# Side-chain swaps in a minibinder against a DUF488 protein

The starting design was a helical minibinder of 93 residues, modelled with its first two helices resting against a helical face of a DUF488 domain-containing protein from Pseudomonadota. All structures and binding effects here were computed, not measured.

Target sequence: MVVTKPKLYTIGYENVGQADFVAALKAAKVKTLVDVREVANSRRAGFAKKSLSAALDKAGITYIHMKPLGTPKAGREAARKGDAKTMSRIFEAKLVEPESQLALAQTADLAKRGRTCIMCLEHDWRGCHRAIVAAHIEEEFALKPEHLSPAPR

Starting binder: MTEEERKLELAKVFGRILKKAQKKYKALEEEAGKAGEKHYKKLRKALKAVFMDVLYINPDVTIEEIEETLEKKLKEFVKELEAVAKREAKKRQ

This is the structural model for those sequences.
């Protein structure tokens, strides 16, 4: 008997307060948040790893930082310039590395066992490497993603 | 070997095979067209299914055994991709 529904979600925190971010995860019944930021230290109040993890713990949501699923500096610089093609090529090249493949498999396994959400900054998932992670999980592990869009503030 | 060390070694084997497959696919991508893309996606799904099985379902498979299995799948993929590329190139005549 299945107790929890397998599901992958994505979420971005751009212009979203921490309380609304956590509320969106709770509404989707997310059990695990996987942070795919290369650098999990944020200037945004409430989104640095330590602060976010504490808020999620209070909400009963497990936080895991998977740095191997983050975009390298050169890819992040390309993304800032709006060069999604270059960001994608750099990130795809990183994903074949052993640690990235293990992190991808772990994320897929988590999502098969319960509601799992991956996060990064960008509001629009289409311009973010989380879209690439989600696409690999959908194509390779048969889990269709749902992209959460909490209201910006 | 610890469980975490084994998982990383498996990931290294899987990564090597995935890199070889990607390199071969990129070399024939234009020639093989959409048919080649379909074969490549099928290989990636098969490789990932084996990886997940060994990581989480059948952890007693040795690293040597999985490497042999993945190398065989790669060899079959290369042969099939080359055949697809030849057929698709013929269609353009």
């Amino acid at each position: 008997m299945v107790v929890t529904k397998p599901k992958l979600y994505t979420i971005g925190y751009e212009n979203v307060g921490q309380a609304d971010f956590v509320a969106a995860l709770k509404a989707a019944k997310v059990k695990t948040l996987v942070d795919v930021r290369e650098v999990a230290n944020s200037r945004r109040a409430g989104f640095a790893k330590k602060s976010l993890s504490a808020a999620l713990d209070k909400a009963g949501i497990t936080y895991i930082h998977m740095k191997p699923l983050g975009t390298p500096k050169a890819g992040r610089e390309a993304a800032r310039k709006g060069d999604a093609k270059t960001m994608s090529r750099i990130f795809e090249a990183k994903l074949v590395e052993p640690e990235s493949q293990l992190a991808l498999a772990q994320t897929a396994d988590l999502a098969k066992r319960g509601r799992t959400c991956i996060m990064c900054l960008e509001h629009d998932w289409r311009g973010c490497h989380r879209a690439i992670v989600a696409a690999h999980i959908e194509e390779e592990f048969a889990l269709k993603p749902e992209h959460l869009s909490p209201a910006p503030r | 070997m610890t469980e975490e060390e084994r998982k990383l070694e498996l990931a290294k084997v899987f990564g090597r095979i995935l890199k070889k497959a990607q390199k071969k696919y990129k070399a024939l991508e234009e020639e093989a067209g959409k048919a080649g893309e379909k074969h490549y996606k099928k290989l990636r799904k098969a490789l990932k299914a084996v990886f997940m099985d060994v990581l989480y379902i059948n952890p007693d498979v040795t690293i040597e055994e999985i490497e042999e299995t993945l190398e065989k799948k790669l060899k079959e993929f290369v042969k099939e991709l080359e055949a697809v590329a030849k057929r698709e190139a013929k269609k353009r005549q």

On binder helix 1, residues from Lys7 to Lys19 lay along the target's Val96, Pro98, Glu99, Gln101 and Leu102. On helix 2, Lys41, Arg44 and Lys48 faced the target's acidic Glu139 and Glu140, while Phe51, Met52, Leu55 and Tyr56 covered a patch including target Leu102, Ala105, Asp109 and Phe141.

Each mutant was made from the best design so far, called the parent, and compared with it.

## K12L/K19R

On helix 1, Lys12 rested against target Pro98, and Lys19 against target Val96. After K12L/K19R, the binder was predicted to bind far more loosely, and the starting design remained the parent. The mutant could not be placed reliably on the target, and the effects of the two swaps could not be separated.

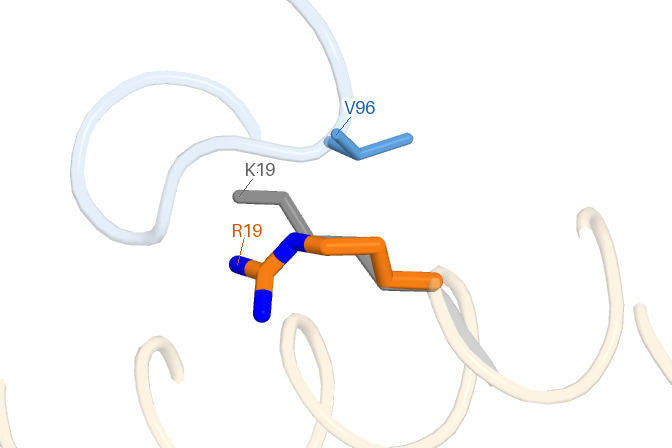
K19R overlaid on the parent's pose near target Val96, with the old side chain gray, the new one orange and target residues blue. Each close-up shows one of several predicted models, with close polar atoms joined by dashes; the description keeps to bonds found in a majority of the models.

## Y56Q

Tyr56 of helix 2 leaned on target Asp109. Against the parent, Y56Q lost on predicted binding. Its contacts were uncertain, but glutamine may have been a poor substitute for the broad surface of an aromatic ring.

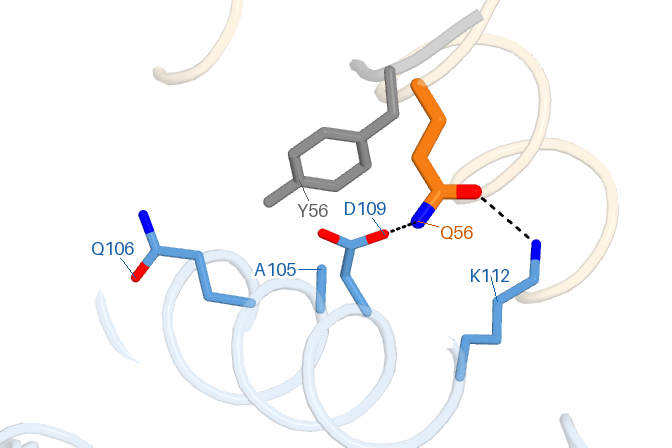
Y56Q beside target Ala105, Gln106, Asp109 and Lys112.

## L8W/R44N/F51S

Binder Leu8 touched target Glu99, and Phe51 covered target Gln101, Leu102 and Ala105. Arg44 hydrogen-bonded to target His136 and formed a salt bridge with Glu140. In the model, L8W/R44N/F51S seemed unfavorable to binding. No dependable arrangement emerged. Losing a positive charge, losing a ring or adding bulk could each have contributed.

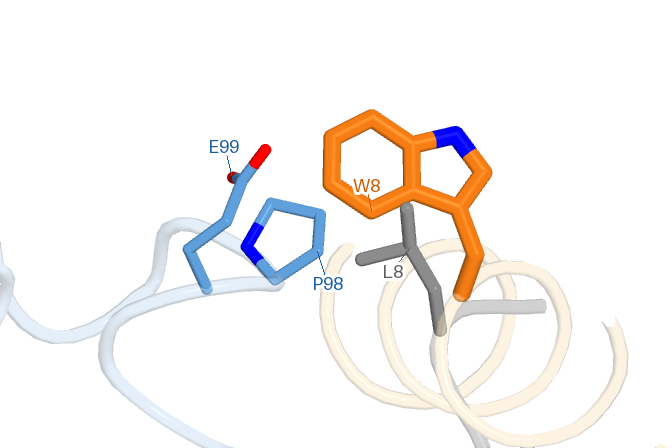
L8W overlaid on the parent's pose, with target Pro98 and Glu99.

## G15I/M52D

Gly15 of helix 1 grazed target Val96, while Met52 of helix 2 lay against target Ala105, Asp109 and Phe141. With both swaps, the binder was expected to bind more loosely. Its placement was unresolved. Aspartate plausibly suffered beside nonpolar residues and another acid, although crowding by isoleucine was also possible.

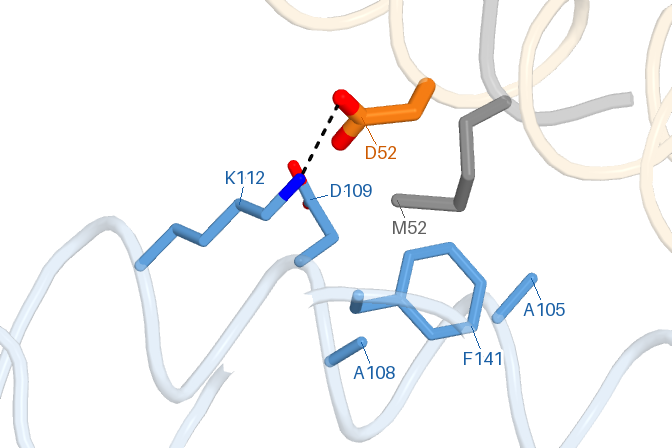
M52D among target Ala105, Ala108, Asp109, Lys112 and Phe141.

## L8V/K12Q/R44L

Binder Leu8 and Lys12 met target Glu99 and Pro98, respectively, and Arg44 held target His136 and Glu140. L8V/K12Q/R44L fell behind the parent in computed binding. No new contacts could be trusted. Leucine cannot form arginine's salt bridge, which offered one explanation, but the helix 1 swaps may also have mattered.

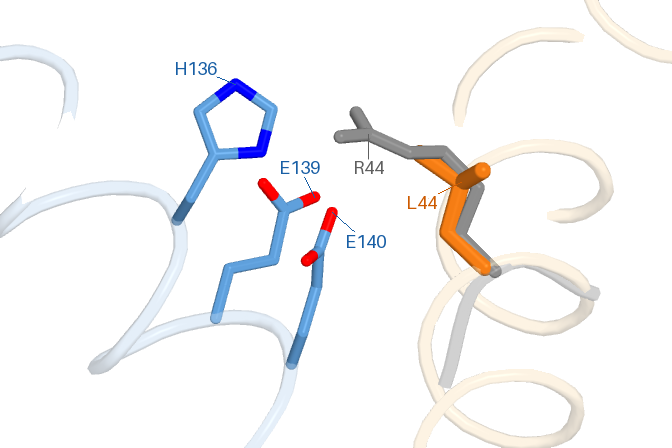
R44L overlaid on the parent's pose, with target His136, Glu139 and Glu140.

## L8H/L18E

On helix 1, Leu8 touched target Glu99, and Leu18 sat against target Val96 and Gln101. Placed in the parent, L8H/L18E seemed inconsequential for predicted binding, and it was not carried forward.

His8 now met target Pro98, while Glu18 only brushed Gln101. Binder Ala11 gained contact with target Leu102, but Lys19 and Lys41 let go of target Val96 and Glu139. These gains and losses may have roughly cancelled.

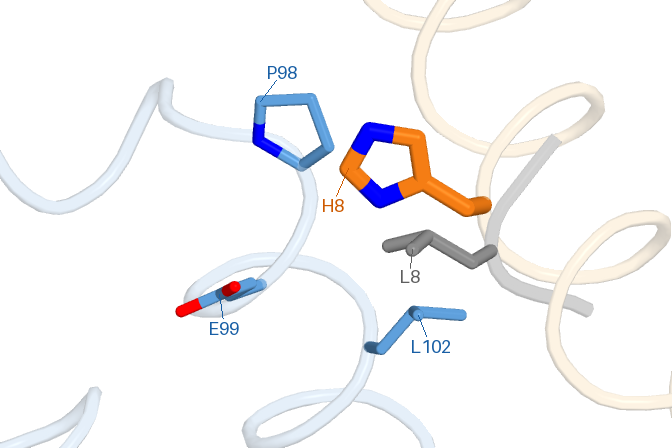
L8H near target Pro98, Glu99 and Leu102.

## K12D/L55A

Lys12 of helix 1 contacted target Pro98, and Leu55 of helix 2 contacted target Leu102. After K12D/L55A, modelled binding was weaker. The complex was too uncertain to read, but both swaps shortened side chains and may have removed useful nonpolar surface.

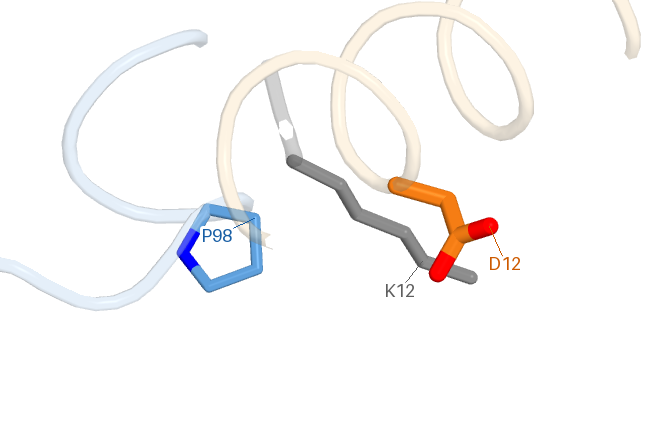
K12D beside target Pro98.

## K12W

Here binder Lys12, the neighbor of target Pro98, changed alone. Against the parent, K12W was predicted to lose on binding, and it found no convincing position on the target. Leucine, glutamine and aspartate here had also appeared in losing mutants, though alongside other swaps. Perhaps lysine's flexible stem suited the proline while its charge complemented nearby target Glu99.

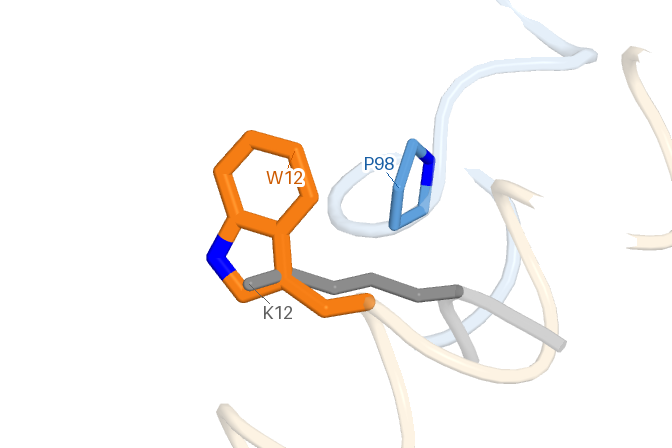
K12W beside target Pro98.

## F51N

The ring of Phe51, on helix 2, spanned target Gln101, Leu102 and Ala105. By itself, F51N appeared strongly unfavorable to computed binding. No reliable complex was obtained. A small polar side chain probably could not cover this largely nonpolar surface, a reading consistent with the earlier mutant containing F51S.

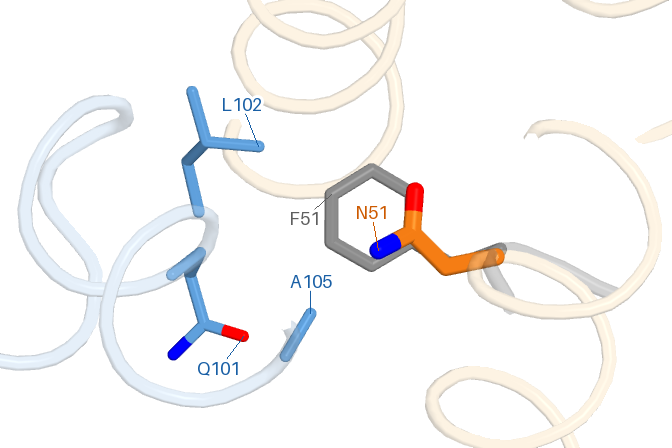
F51N overlaid on the parent's pose, with target Gln101, Leu102 and Ala105.

## K26Y

Lys26, farther along helix 1, had no lasting contact with the target. After K26Y, the binder was predicted to bind far more tightly, and this mutant became the parent.

Tyr26 lay against target Arg89. Binder Glu29 formed a salt bridge with that arginine, and Gln22 hydrogen-bonded to the backbone of target Glu92. Binder Arg44 also settled against target His136, while Leu8 eased away from Glu99. Replacing a positive charge with a ring probably gave the arginine a better neighbor and let adjacent residues extend the interface.

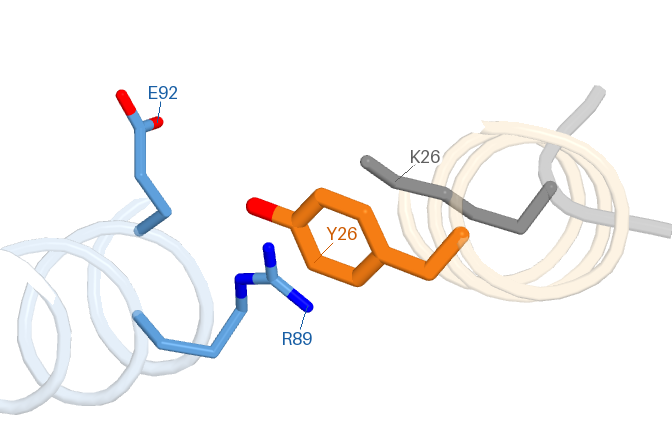
K26Y with target Arg89 and Glu92.

## Y26K/K42A/K45R

Binder Tyr26 rested on target Arg89. On helix 2, Lys42 had no regular target partner, and Lys45 touched target Glu140. Against the new parent, Y26K/K42A/K45R lost heavily on predicted binding, so Tyr26 stayed.

Arg45 still touched Glu140, but neither Lys26 nor Ala42 engaged the target. The binder's Gln22 hydrogen bond and Glu29 salt bridge vanished, as did Leu18's contact with target Val96. Removing the tyrosine was the likeliest cause, given its effect when introduced alone.

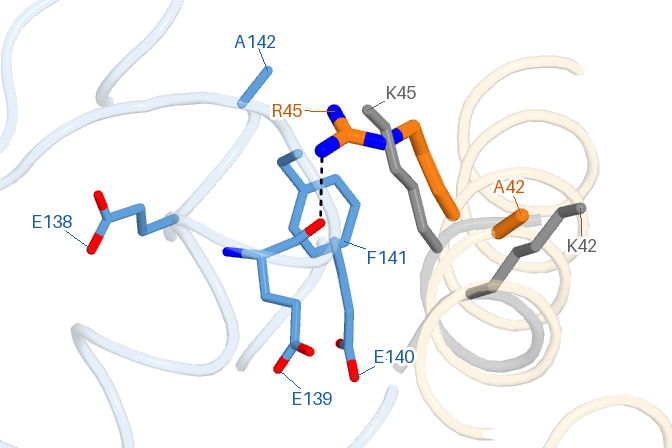
K45R and K42A near the target stretch from Glu138 to Ala142.

## L8M/K48F

Binder Leu8 only skimmed target Glu99. Lys48 hydrogen-bonded to target Gln101, lay against Glu140 and Phe141, and formed a salt bridge with Glu140. In the model, L8M/K48F seemed favorable to binding, and both swaps entered the parent.

Met8 lightly touched target Pro98, Glu99 and Leu102. Phe48 nestled among target Leu104, Ala105, Ala108, Glu140 and Phe141, and binder Arg44 moved its salt bridge from Glu140 to Glu92. Added nonpolar contact may have offset the lost polar bonds, but neither swap was tested alone.

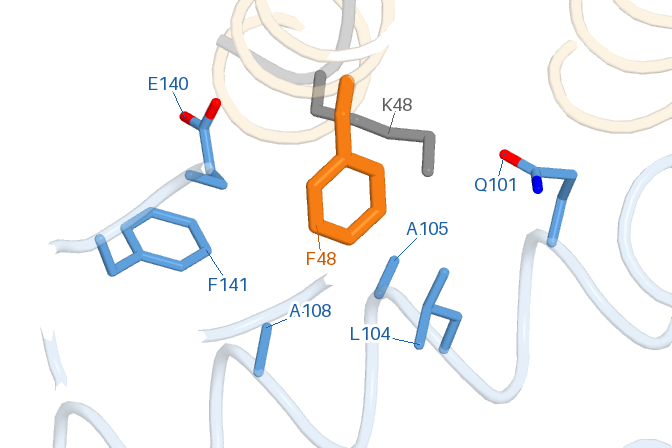
K48F among target Gln101, Leu104, Ala105, Ala108, Glu140 and Phe141.

## F14I/F48K/I66V

In this parent, neither Phe14 of helix 1 nor Ile66 of helix 3 consistently touched the target, while Phe48 occupied the patch around target Leu104 and Phe141. After F14I/F48K/I66V, the binder was expected to bind more tightly, and it became the parent.

Ile14 met target Gln101, Lys48 recovered its bonds to Gln101 and Glu140, and Val66 stayed off the interface. Binder Met8 and Ala11 closed onto target Leu102, and Gln22 onto Glu92. Meanwhile, binder Phe51 left Leu102, and Arg44 lost its bonds to Glu92 and His136. Helix 1 may have seated more snugly, but no single swap could be credited, and the better residue at position 48 remained unsettled.

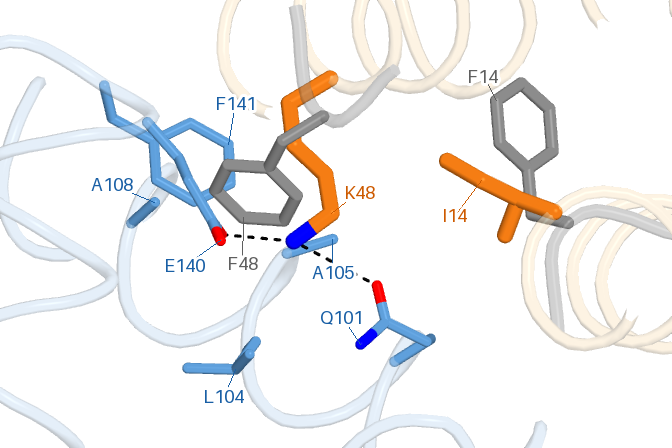
F48K and F14I with target Gln101, Leu104, Ala105, Ala108, Glu140 and Phe141.

## L18V/Q22N/E29D

Along helix 1, Leu18 touched target Val96 and Gln101, Gln22 bonded to the backbone of target Glu92, and Glu29 paired with target Arg89. L18V/Q22N/E29D fell far behind the parent in predicted binding and was dropped. Its position on the target was unclear. Each swap preserved chemical character but removed a carbon, suggesting that reach mattered for at least one of them. Valine and asparagine also tend to suit helices less well.

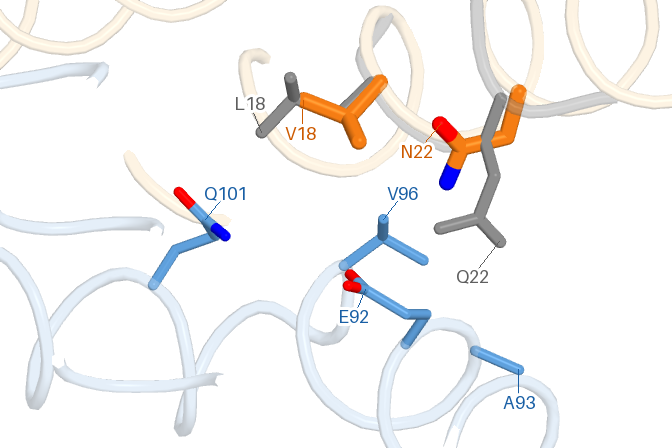
Q22N and L18V overlaid on the parent's pose, with target Glu92, Ala93, Val96 and Gln101.

## E31K/H39L/V84I

Glu31, His39 and Val84, on binder helices 1, 2 and 3, made no persistent target contacts. E31K/H39L/V84I seemed to make little difference to computed binding, and the parent was kept. The new side chains also stayed clear of the target, which probably explained the tie.

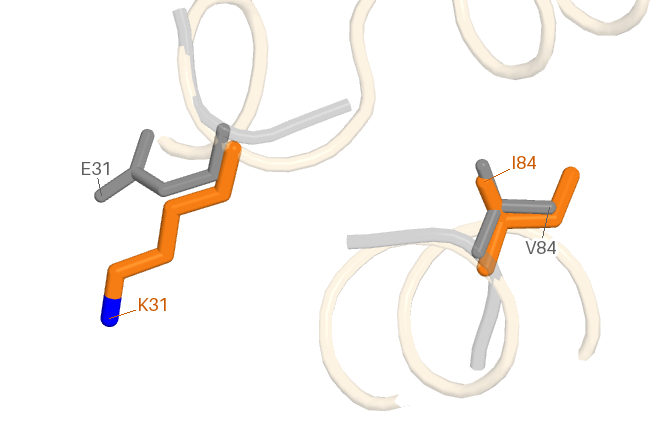
E31K and V84I, with no target residue close enough to draw.

## The best design and what the target wants

The best design carried L8M/F14I/K26Y/I66V and was predicted to bind far better than the start, with a confidently modelled interface.

Final binder: MTEEERKMELAKVIGRILKKAQKKYYALEEEAGKAGEKHYKKLRKALKAVFMDVLYINPDVTIEEVEETLEKKLKEFVKELEAVAKREAKKRQ

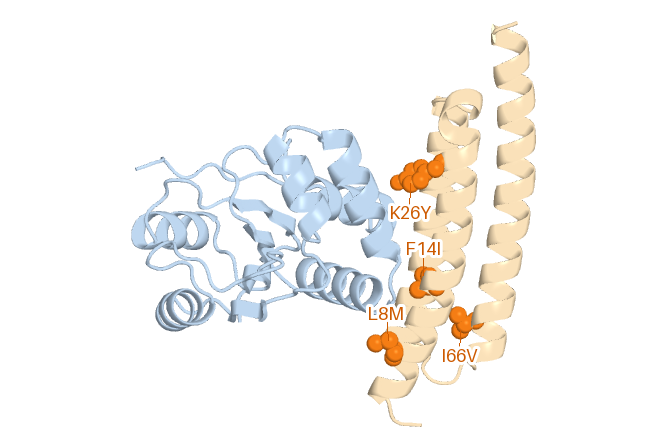
The final complex, with the target pale blue, the binder pale orange and side chains that differ from the start as orange spheres.

On helix 1, the predictions most clearly favored tyrosine at position 26 against target Arg89, flanked by Gln22 and Glu29, which were long enough to reach their polar partners. They also favored keeping Lys12 beside target Pro98. Nonpolar side chains at 8, 11, 14 and 18 lined the target from Val96 to Leu102, although their individual contributions were not isolated.

On helix 2, the predictions favored aromatic Phe51 over target Gln101 and Ala105, and Tyr56 against Asp109. Support for nonpolar Met52 and positive Arg44 came only from combined swaps. Lysines at 41, 45 and 48 joined that arginine in facing target Glu139 and Glu140, though position 48 also accommodated phenylalanine.

The predictions argued against smaller polar residues at 51 and 56, tryptophan at 12 and lysine at 26. More tentatively, they discouraged an acid at 52, an uncharged residue at 44 and shorter side chains across 18, 22 and 29.